Engineer: What surface does the binder cover on this target, a bacterial HEPN domain-containing protein?

Analyst: A mostly helical patch, rich in aromatic side chains and bordered by lysines, an arginine and polar groups. Every structure here, and every gain, loss or tie, is a computed estimate rather than a measurement.

Engineer: The target sequence is: MAYSDRFVSTDDLVSHLQPVVTALVDESLKSKYAGFLAVNAVTVYELAIKDIFNEFANKKNSVFGFFAEKYFAQINGRIVLKDLKGQHVKSFGNKYLEKFEKKLQKREKAVLTTLRKDVRSCYSNLIICRHKYVHAGAPTLSFNEVVENYRIGKEVIHSLYEAMQR

The starting design, an 85-residue minibinder and our initial baseline, is: MERQVRAFLALHDDELDRIFASNEYDPEGLATLEQLLEAFFAQHGIEDPDKRLRAWALFALYFMEAIEDVEEEARGGVPKRKARR

This is the structural model for those sequences.
Amino acid sequence: MAYSDRFVSTDDLVSHLQPVVTALVDESLKSKYAGFLAVNAVTVYELAIKDIFNEFANKKNSVFGFFAEKYFAQINGRIVLKDLKGQHVKSFGNKYLEKFEKKLQKREKAVLTTLRKDVRSCYSNLIICRHKYVHAGAPTLSFNEVVENYRIGKEVIHSLYEAMQR
Amino acid sequence: MERQVRAFLALHDDELDRIFASNEYDPEGLATLEQLLEAFFAQHGIEDPDKRLRAWALFALYFMEAIEDVEEEARGGVPKRKARR
């Protein structure tokens, strides 16, 4: 299963919900749809990140791969960029942290040039939105902002995959 | 914590080398890796989940070095763990 297969469920959800939310006039209900989408989006990010690490670890060594899989199954919710870099990528060595930084910077420059958006901010704002919705019922992004941040924030995960290929 | 993890795992290098020399399914090897982690927790009184997560990361780093060292020895090179001694 490719890590990008995880995005299909959220991409389908966006396609289904977009016309529903567009037709709504109730701002409270629009906000609940934004929160629901943010929860689903962060969940598929978590699953994709786990798939990338598990594929890498299993390719390095089978026993190590099983050890890593059992561990990553238990670390849900720890994908803010600080933890992704400093805890998870670094656990495979500084080489991979350096590769991740380089791949991410390249994608950041491209997105800033073409869309005038900051990849790191979109990734972080999506996670914050999910957090605020879950803990306070108050998502920090509109539905359209969640969709946009989800789509742009994927570049963090694509950068991770490219870094973890060798 | 990193010095403690490295000192602990260095005592088991021969076992790690044996485990990582094979790329086949090895449930006994997996159990050994898990037992080493639990033994480290017990020896150092680590119960806090955040500290356990950090210890896991340091174990993974050491295991990556062990895997690379086995690969390097297979190529006739000098393993990193031995080069640091």

The first trial changes binder Glu34 to Ala and Ile67 to Phe. Glu34, in helix 2, forms a salt bridge with target Lys70, while Ile67, in helix 3, rests against target Asn61 and Phe64. Is the target predicted to be held more firmly?

Analyst: No, far less firmly, and no reliable bound structure emerges. Alanine cannot form the salt bridge, and phenylalanine may crowd its neighbours, but the two effects cannot be separated.

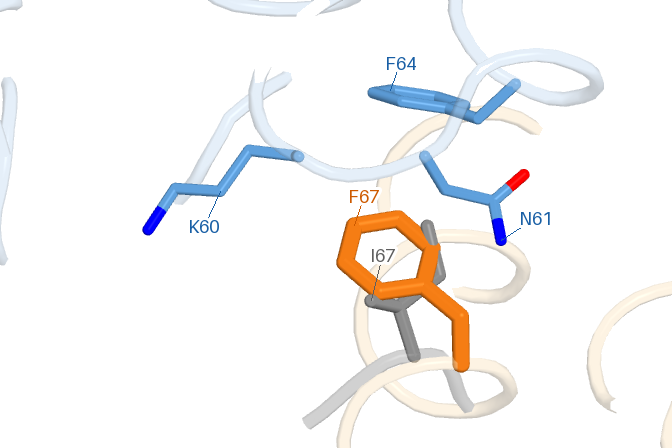
Binder Ile67 to Phe near target Lys60, Asn61 and Phe64, with the old side chain gray, the new one orange and target residues blue. Here and below, any dashes link polar atoms that lie close in one sampled model; the text counts only contacts that most of the models share.

Engineer: Next come binder Tyr25 to Glu, Ala57 to Ile, Ala60 to Phe and Ile67 to Asn. Tyr25, in a loop, lies on target Phe66. In helix 3, Ala57 grazes target Gln87 and Ser91, and Ala60 and Ile67 both meet target Phe64. Is this a predicted improvement?

Analyst: No, a large step backward, with no trustworthy placement of the binder. Polar groups replace two hydrophobic contacts while two alanines become bulky, so either lost packing or crowding could be responsible.

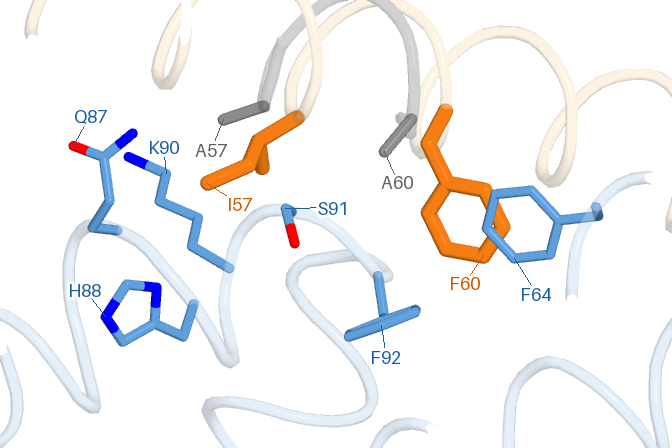
Binder Ala60 to Phe and Ala57 to Ile, overlaid on the earlier pose, near target Phe64, Gln87, Ser91 and Phe92.

Engineer: Binder Asn23, in the loop, hydrogen-bonds to the backbone of target Ser62. Summarise the predicted consequence of Asn23 to Asp.

Analyst: Essentially unaltered binding. Aspartate keeps that bond, probably because it offers a similarly placed oxygen, although binder Asp26 loses contact with target Val63. The baseline stays.

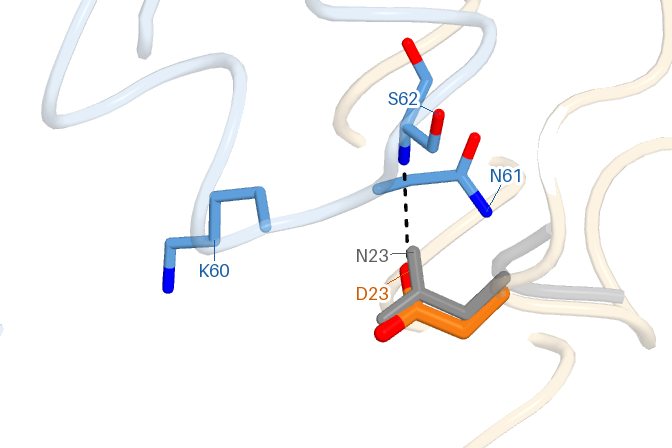
Binder Asn23 to Asp beside target Lys60, Asn61 and Ser62.

Engineer: Now take binder Ile19 to Phe with Glu34 to Ala. Ile19, in helix 1, sits against target Val63, and Glu34 pairs with target Lys70. Is affinity expected to rise or fall?

Analyst: It is expected to fall sharply, and the complex cannot be modelled with confidence. Alanine at 34 is shared with the first trial, which makes it suspect, but here the added aromatic ring could also be at fault.

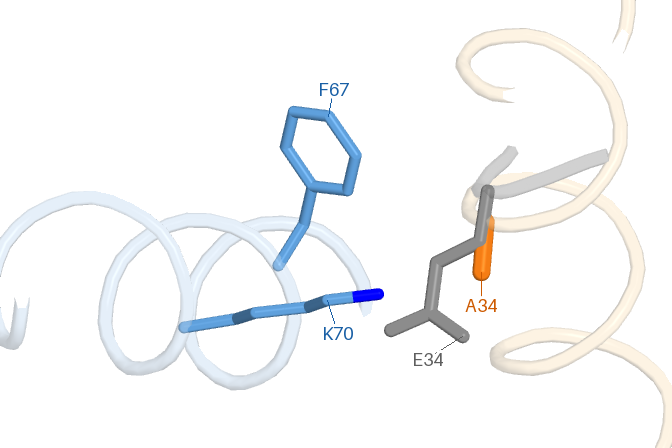
Binder Glu34 to Ala beside target Phe67 and Lys70.

Engineer: Another trial combines binder Phe20 to His and Asp50 to Tyr. Phe20, in helix 1, touches target Asn61 and bonds to it through its backbone. Asp50, in helix 3, makes a salt bridge with target Arg78. Does the predicted grip tighten?

Analyst: No, it loosens greatly, leaving no dependable pose. Tyrosine lacks the charge to pair with the arginine, and histidine is more polar than phenylalanine. Either might matter.

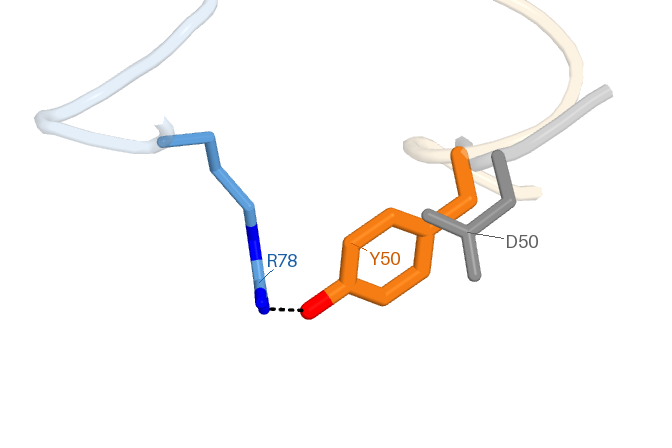
Binder Asp50 to Tyr beside target Arg78.

Engineer: Binder Glu71, in helix 3, only brushes target Lys60. Is Glu71 to Asp predicted to improve on the baseline?

Analyst: No, it is roughly equal, so it is not kept. The shorter acid has no lasting target contact, and elsewhere some packing is gained while other packing and backbone hydrogen bonds are lost. The original contact was probably too marginal to miss.

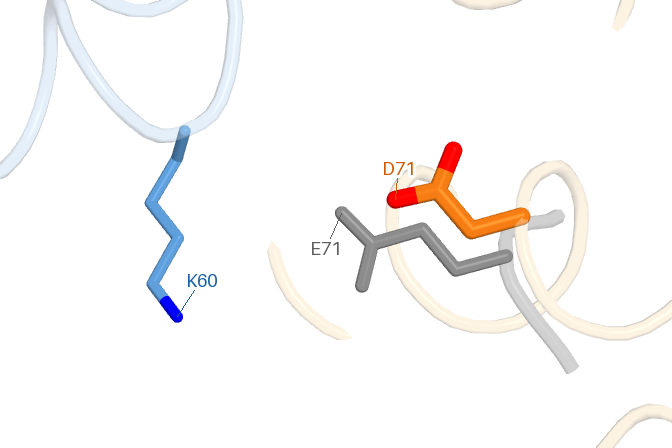
Binder Glu71 to Asp near target Lys60.

Engineer: Consider binder Glu34 to Gln, Asp50 to Gly, Arg54 to Ile and Trp56 to Glu. The two acids form the salt bridges we have seen. In helix 3, Arg54 skims target Gln87, and Trp56 nestles against target Phe67, Ala68, Tyr71 and Phe72. What is the predicted effect?

Analyst: Reduced binding. Glu56 hydrogen-bonds to target Gln74 but gives up the aromatic packing. Gln34 just reaches target Phe67, and Gly50 and Ile54 hold no steady contact. The new bond probably cannot repay the lost ring and salt bridges.

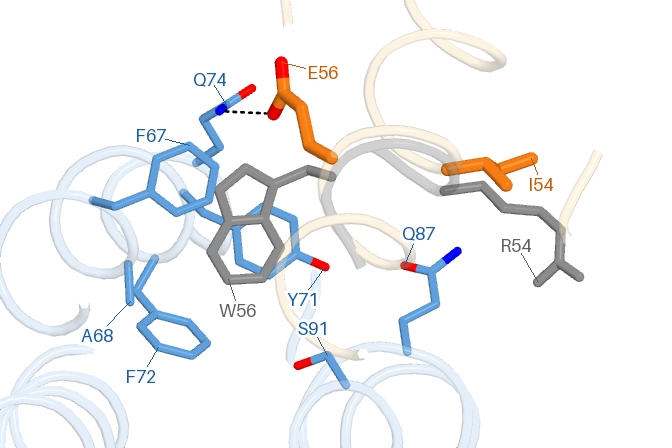
Binder Trp56 to Glu and Arg54 to Ile, with target Phe67, Tyr71, Phe72, Gln74 and Gln87.

Engineer: Next are binder Ser22 to Gln, Glu24 to Asn, Leu30 to Phe and Leu53 to Gln. In the loop, Ser22 bonds through its backbone to target Asn61, and Glu24 grazes target Ser62 and Val63. Leu30, in helix 2, lies on target Phe66 and Phe67, and Leu53, in helix 3, on target Ile75, Arg78 and Gln87. Is affinity predicted to be gained or lost?

Analyst: Neither, and the baseline stands. Gln22 loses its bond, while Asn24 gains a backbone bond to target Ser62. Phe30 also reaches target Lys70. Gln53 leaves target Gln87, but stays on Ile75 and hydrogen-bonds to Arg78. These trades may simply cancel.

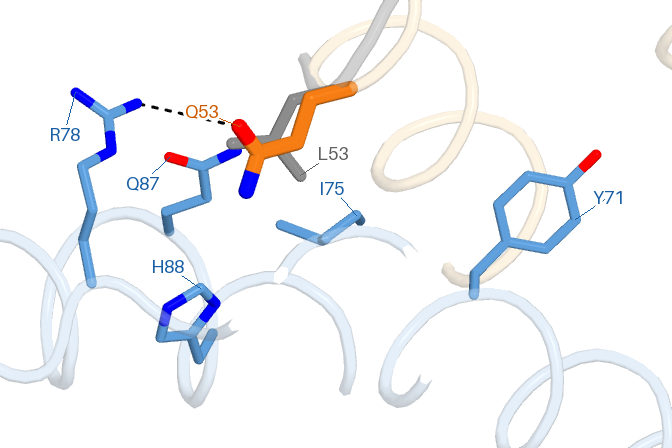
Binder Leu53 to Gln among target Tyr71, Ile75, Arg78 and Gln87.

Engineer: What about binder Glu34 to Gln alone, at the salt bridge with target Lys70? Is the target held more firmly in the prediction?

Analyst: Yes, more firmly, and this becomes the baseline. Gln34 still lies against the lysine without the salt bridge, and binder Leu61 gains packing on target Ser91. The contacts do not fully explain the gain, but they suggest that a side chain of this length can work without a charge.

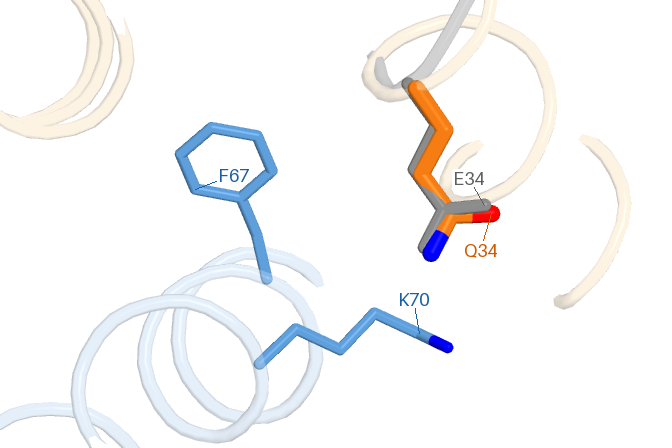
Binder Glu34 to Gln beside target Phe67 and Lys70.

Engineer: From there, take binder Asp26 to Leu, Gln34 to Asn, Trp56 to Tyr and Met64 to Tyr. Asp26, in the loop, touches target Val63, Gln34 touches target Lys70, and Trp56 now meets target Phe67, Lys70 and Tyr71. Met64, in helix 3, sits among target Phe56, Lys60, Phe64 and Phe92. Is that a predicted advance?

Analyst: No, a major setback, without a credible bound arrangement. A rigid tyrosine may not fit where methionine bends between rings, and asparagine shortens the reach at 34, but no single substitution can be blamed.

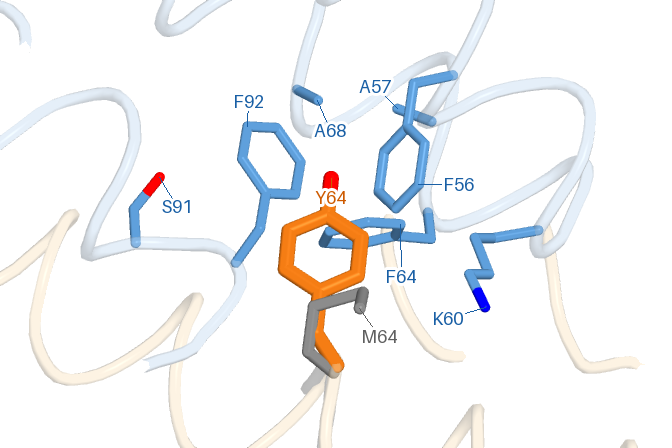
Binder Met64 to Tyr, overlaid on the earlier pose, among target Phe56, Lys60, Phe64 and Phe92.

Engineer: Now binder Leu33 to Ile and Trp56 to His. Leu33, in helix 2, covers target Val63 and Phe67, and Trp56 lies against target Phe67, Lys70 and Tyr71. Sum up the predicted consequence.

Analyst: Enhanced binding, and both substitutions enter the baseline. Ile33 keeps the same partners. His56 preserves the packing and adds hydrogen bonds to target Gln74 and the backbone of target Phe67. Unlike glutamate, it offers a ring as well as polar atoms, which plausibly helps, though Ile33 may share the credit.

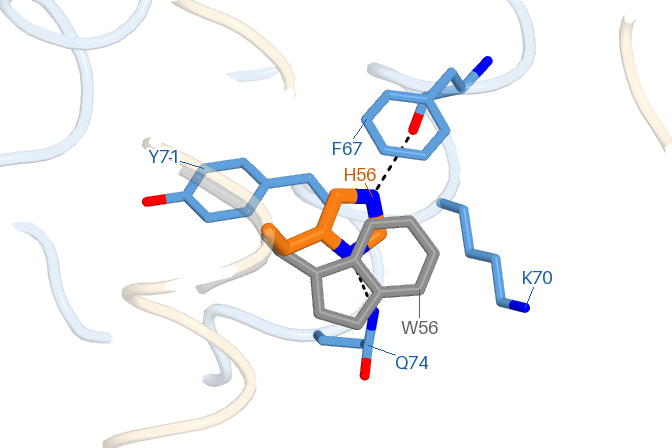
Binder Trp56 to His among target Phe67, Lys70, Tyr71 and Gln74.

Engineer: Binder Arg54 has only a glancing contact with target Gln87. Does Arg54 to Glu gain or lose predicted affinity?

Analyst: Neither, so arginine stays. Glutamate makes the same faint contact, suggesting that charge matters little at this fringe position.

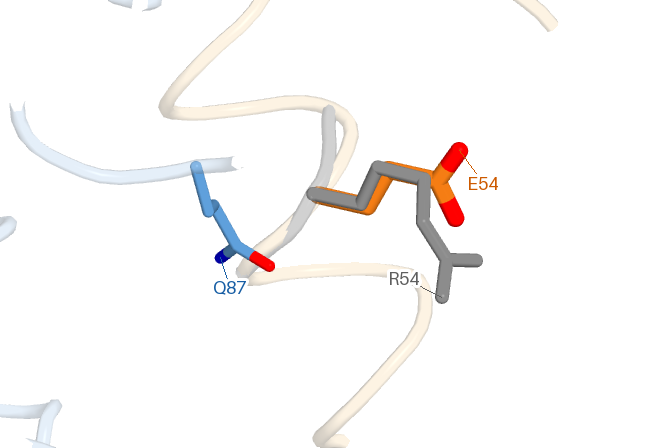
Binder Arg54 to Glu near target Gln87.

Engineer: Next are binder Glu15 to Gln, Leu30 to Val, Gln34 to Glu and Ala60 to Met. Glu15, in helix 1, has no steady contact. Leu30 now covers target Val63, Phe66 and Phe67, Gln34 only skims target Phe67 and Lys70, and Ala60 touches target Phe64. Is the modelled hold firmer?

Analyst: Yes, firmer, and all four are carried forward. Met60 extends among target Phe64, Phe67, Ala68, Tyr71, Phe72, Ser91 and Phe92. Glu34 restores the salt bridge, Val30 lets go of target Phe67, and Gln15 stays out of contact. Filling the aromatic hollow with a flexible chain is a likely contributor, though this trial does not isolate it.

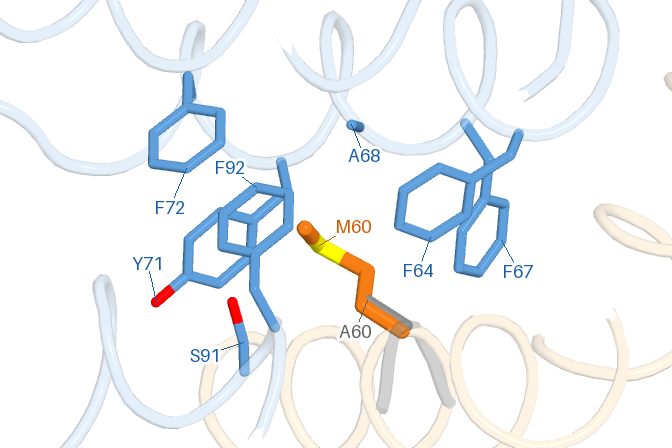
Binder Ala60 to Met among target Phe64, Phe67, Tyr71, Phe72 and Phe92.

Engineer: Consider binder Glu24 to Ala, Ala57 to Lys, Phe63 to Leu and Glu68 to Gly. Glu24 grazes target Ser62. In helix 3, Ala57 now rests on target Tyr71 and Gln87, Phe63 on target Phe64 and Phe67, and Glu68 brushes target Lys60 and Tyr96. Is this predicted to beat the baseline?

Analyst: No, it is a step backward. Lys57 meets target Tyr71 and Ser91 and bonds to the backbone of target Gln87. Leu63 keeps its partners, Ala24 remains peripheral and Gly68 loses touch. Binder Phe20, Ile33 and Met60 each shed some packing. Lysine may be too bulky here, or glycine may weaken the helix.

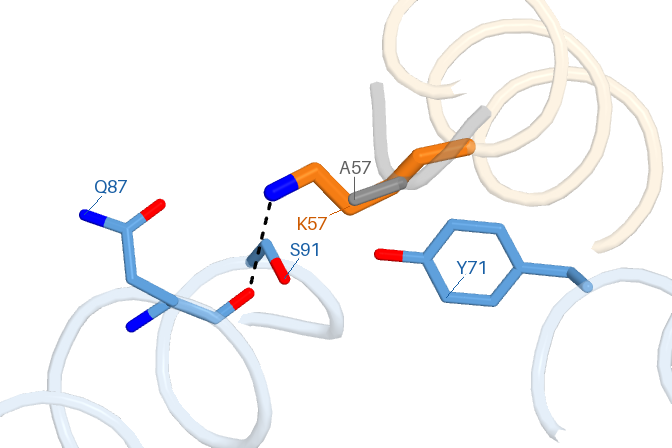
Binder Ala57 to Lys beside target Tyr71, Gln87 and Ser91.

Engineer: With binder Glu24 hardly reaching target Ser62, what is the expected effect of Glu24 to Arg?

Analyst: Binding is expected to be essentially unchanged, and the baseline stays. Arginine only skims target Ser62 and Val63, probably too lightly for its charge to count.

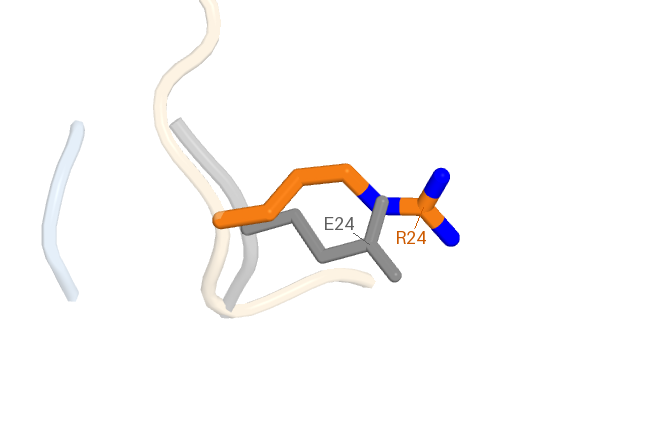
Binder Glu24 to Arg, with no target residue close enough to be drawn.

Engineer: Which design is best overall?

Analyst: The one carrying Glu15 to Gln, Leu30 to Val, Leu33 to Ile, Trp56 to His and Ala60 to Met, with position 34 back at glutamate. It is predicted to bind far better than the start, with a confidently modelled interface. Its sequence is: MERQVRAFLALHDDQLDRIFASNEYDPEGVATIEQLLEAFFAQHGIEDPDKRLRAHALFMLYFMEAIEDVEEEARGGVPKRKARR

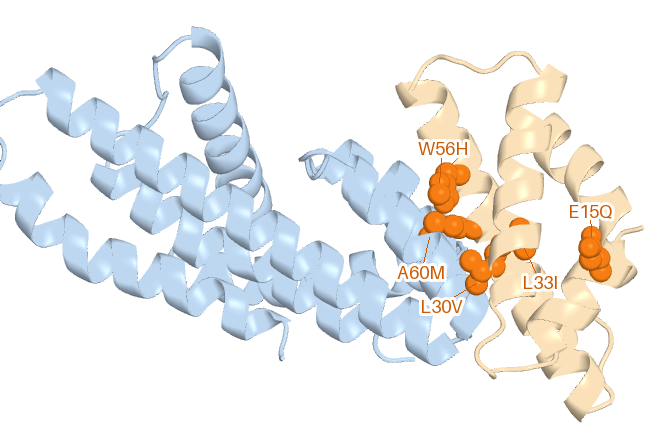
The final complex, with the target pale blue, the binder pale orange and side chains that differ from the start as orange spheres.

Engineer: So what does this target want from a binder?

Analyst: The predictions favor hydrophobic coverage of its aromatic patch. Flexible methionines at binder positions 60 and 64 fit around target Phe64 and Phe92, supported by Phe63 and Ile67. Binder Ile19, Phe20, Tyr25, Val30, Ile33 and Leu37 cover target Val63, Phe66 and Phe67. Position 56 suits a ring that can also hydrogen-bond, as histidine does. At the rim, they favor glutamate or glutamine at 34 facing target Lys70, and aspartate at 50 facing target Arg78, while charge at 24 and 54 makes little difference.

They disfavor variants that shorten position 34, remove the acid at 50, put an acid at 56, enlarge 57 or place aromatic rings at 60, 64 or 67. Each of those changes comes bundled with others, so they are cautions rather than firm rules.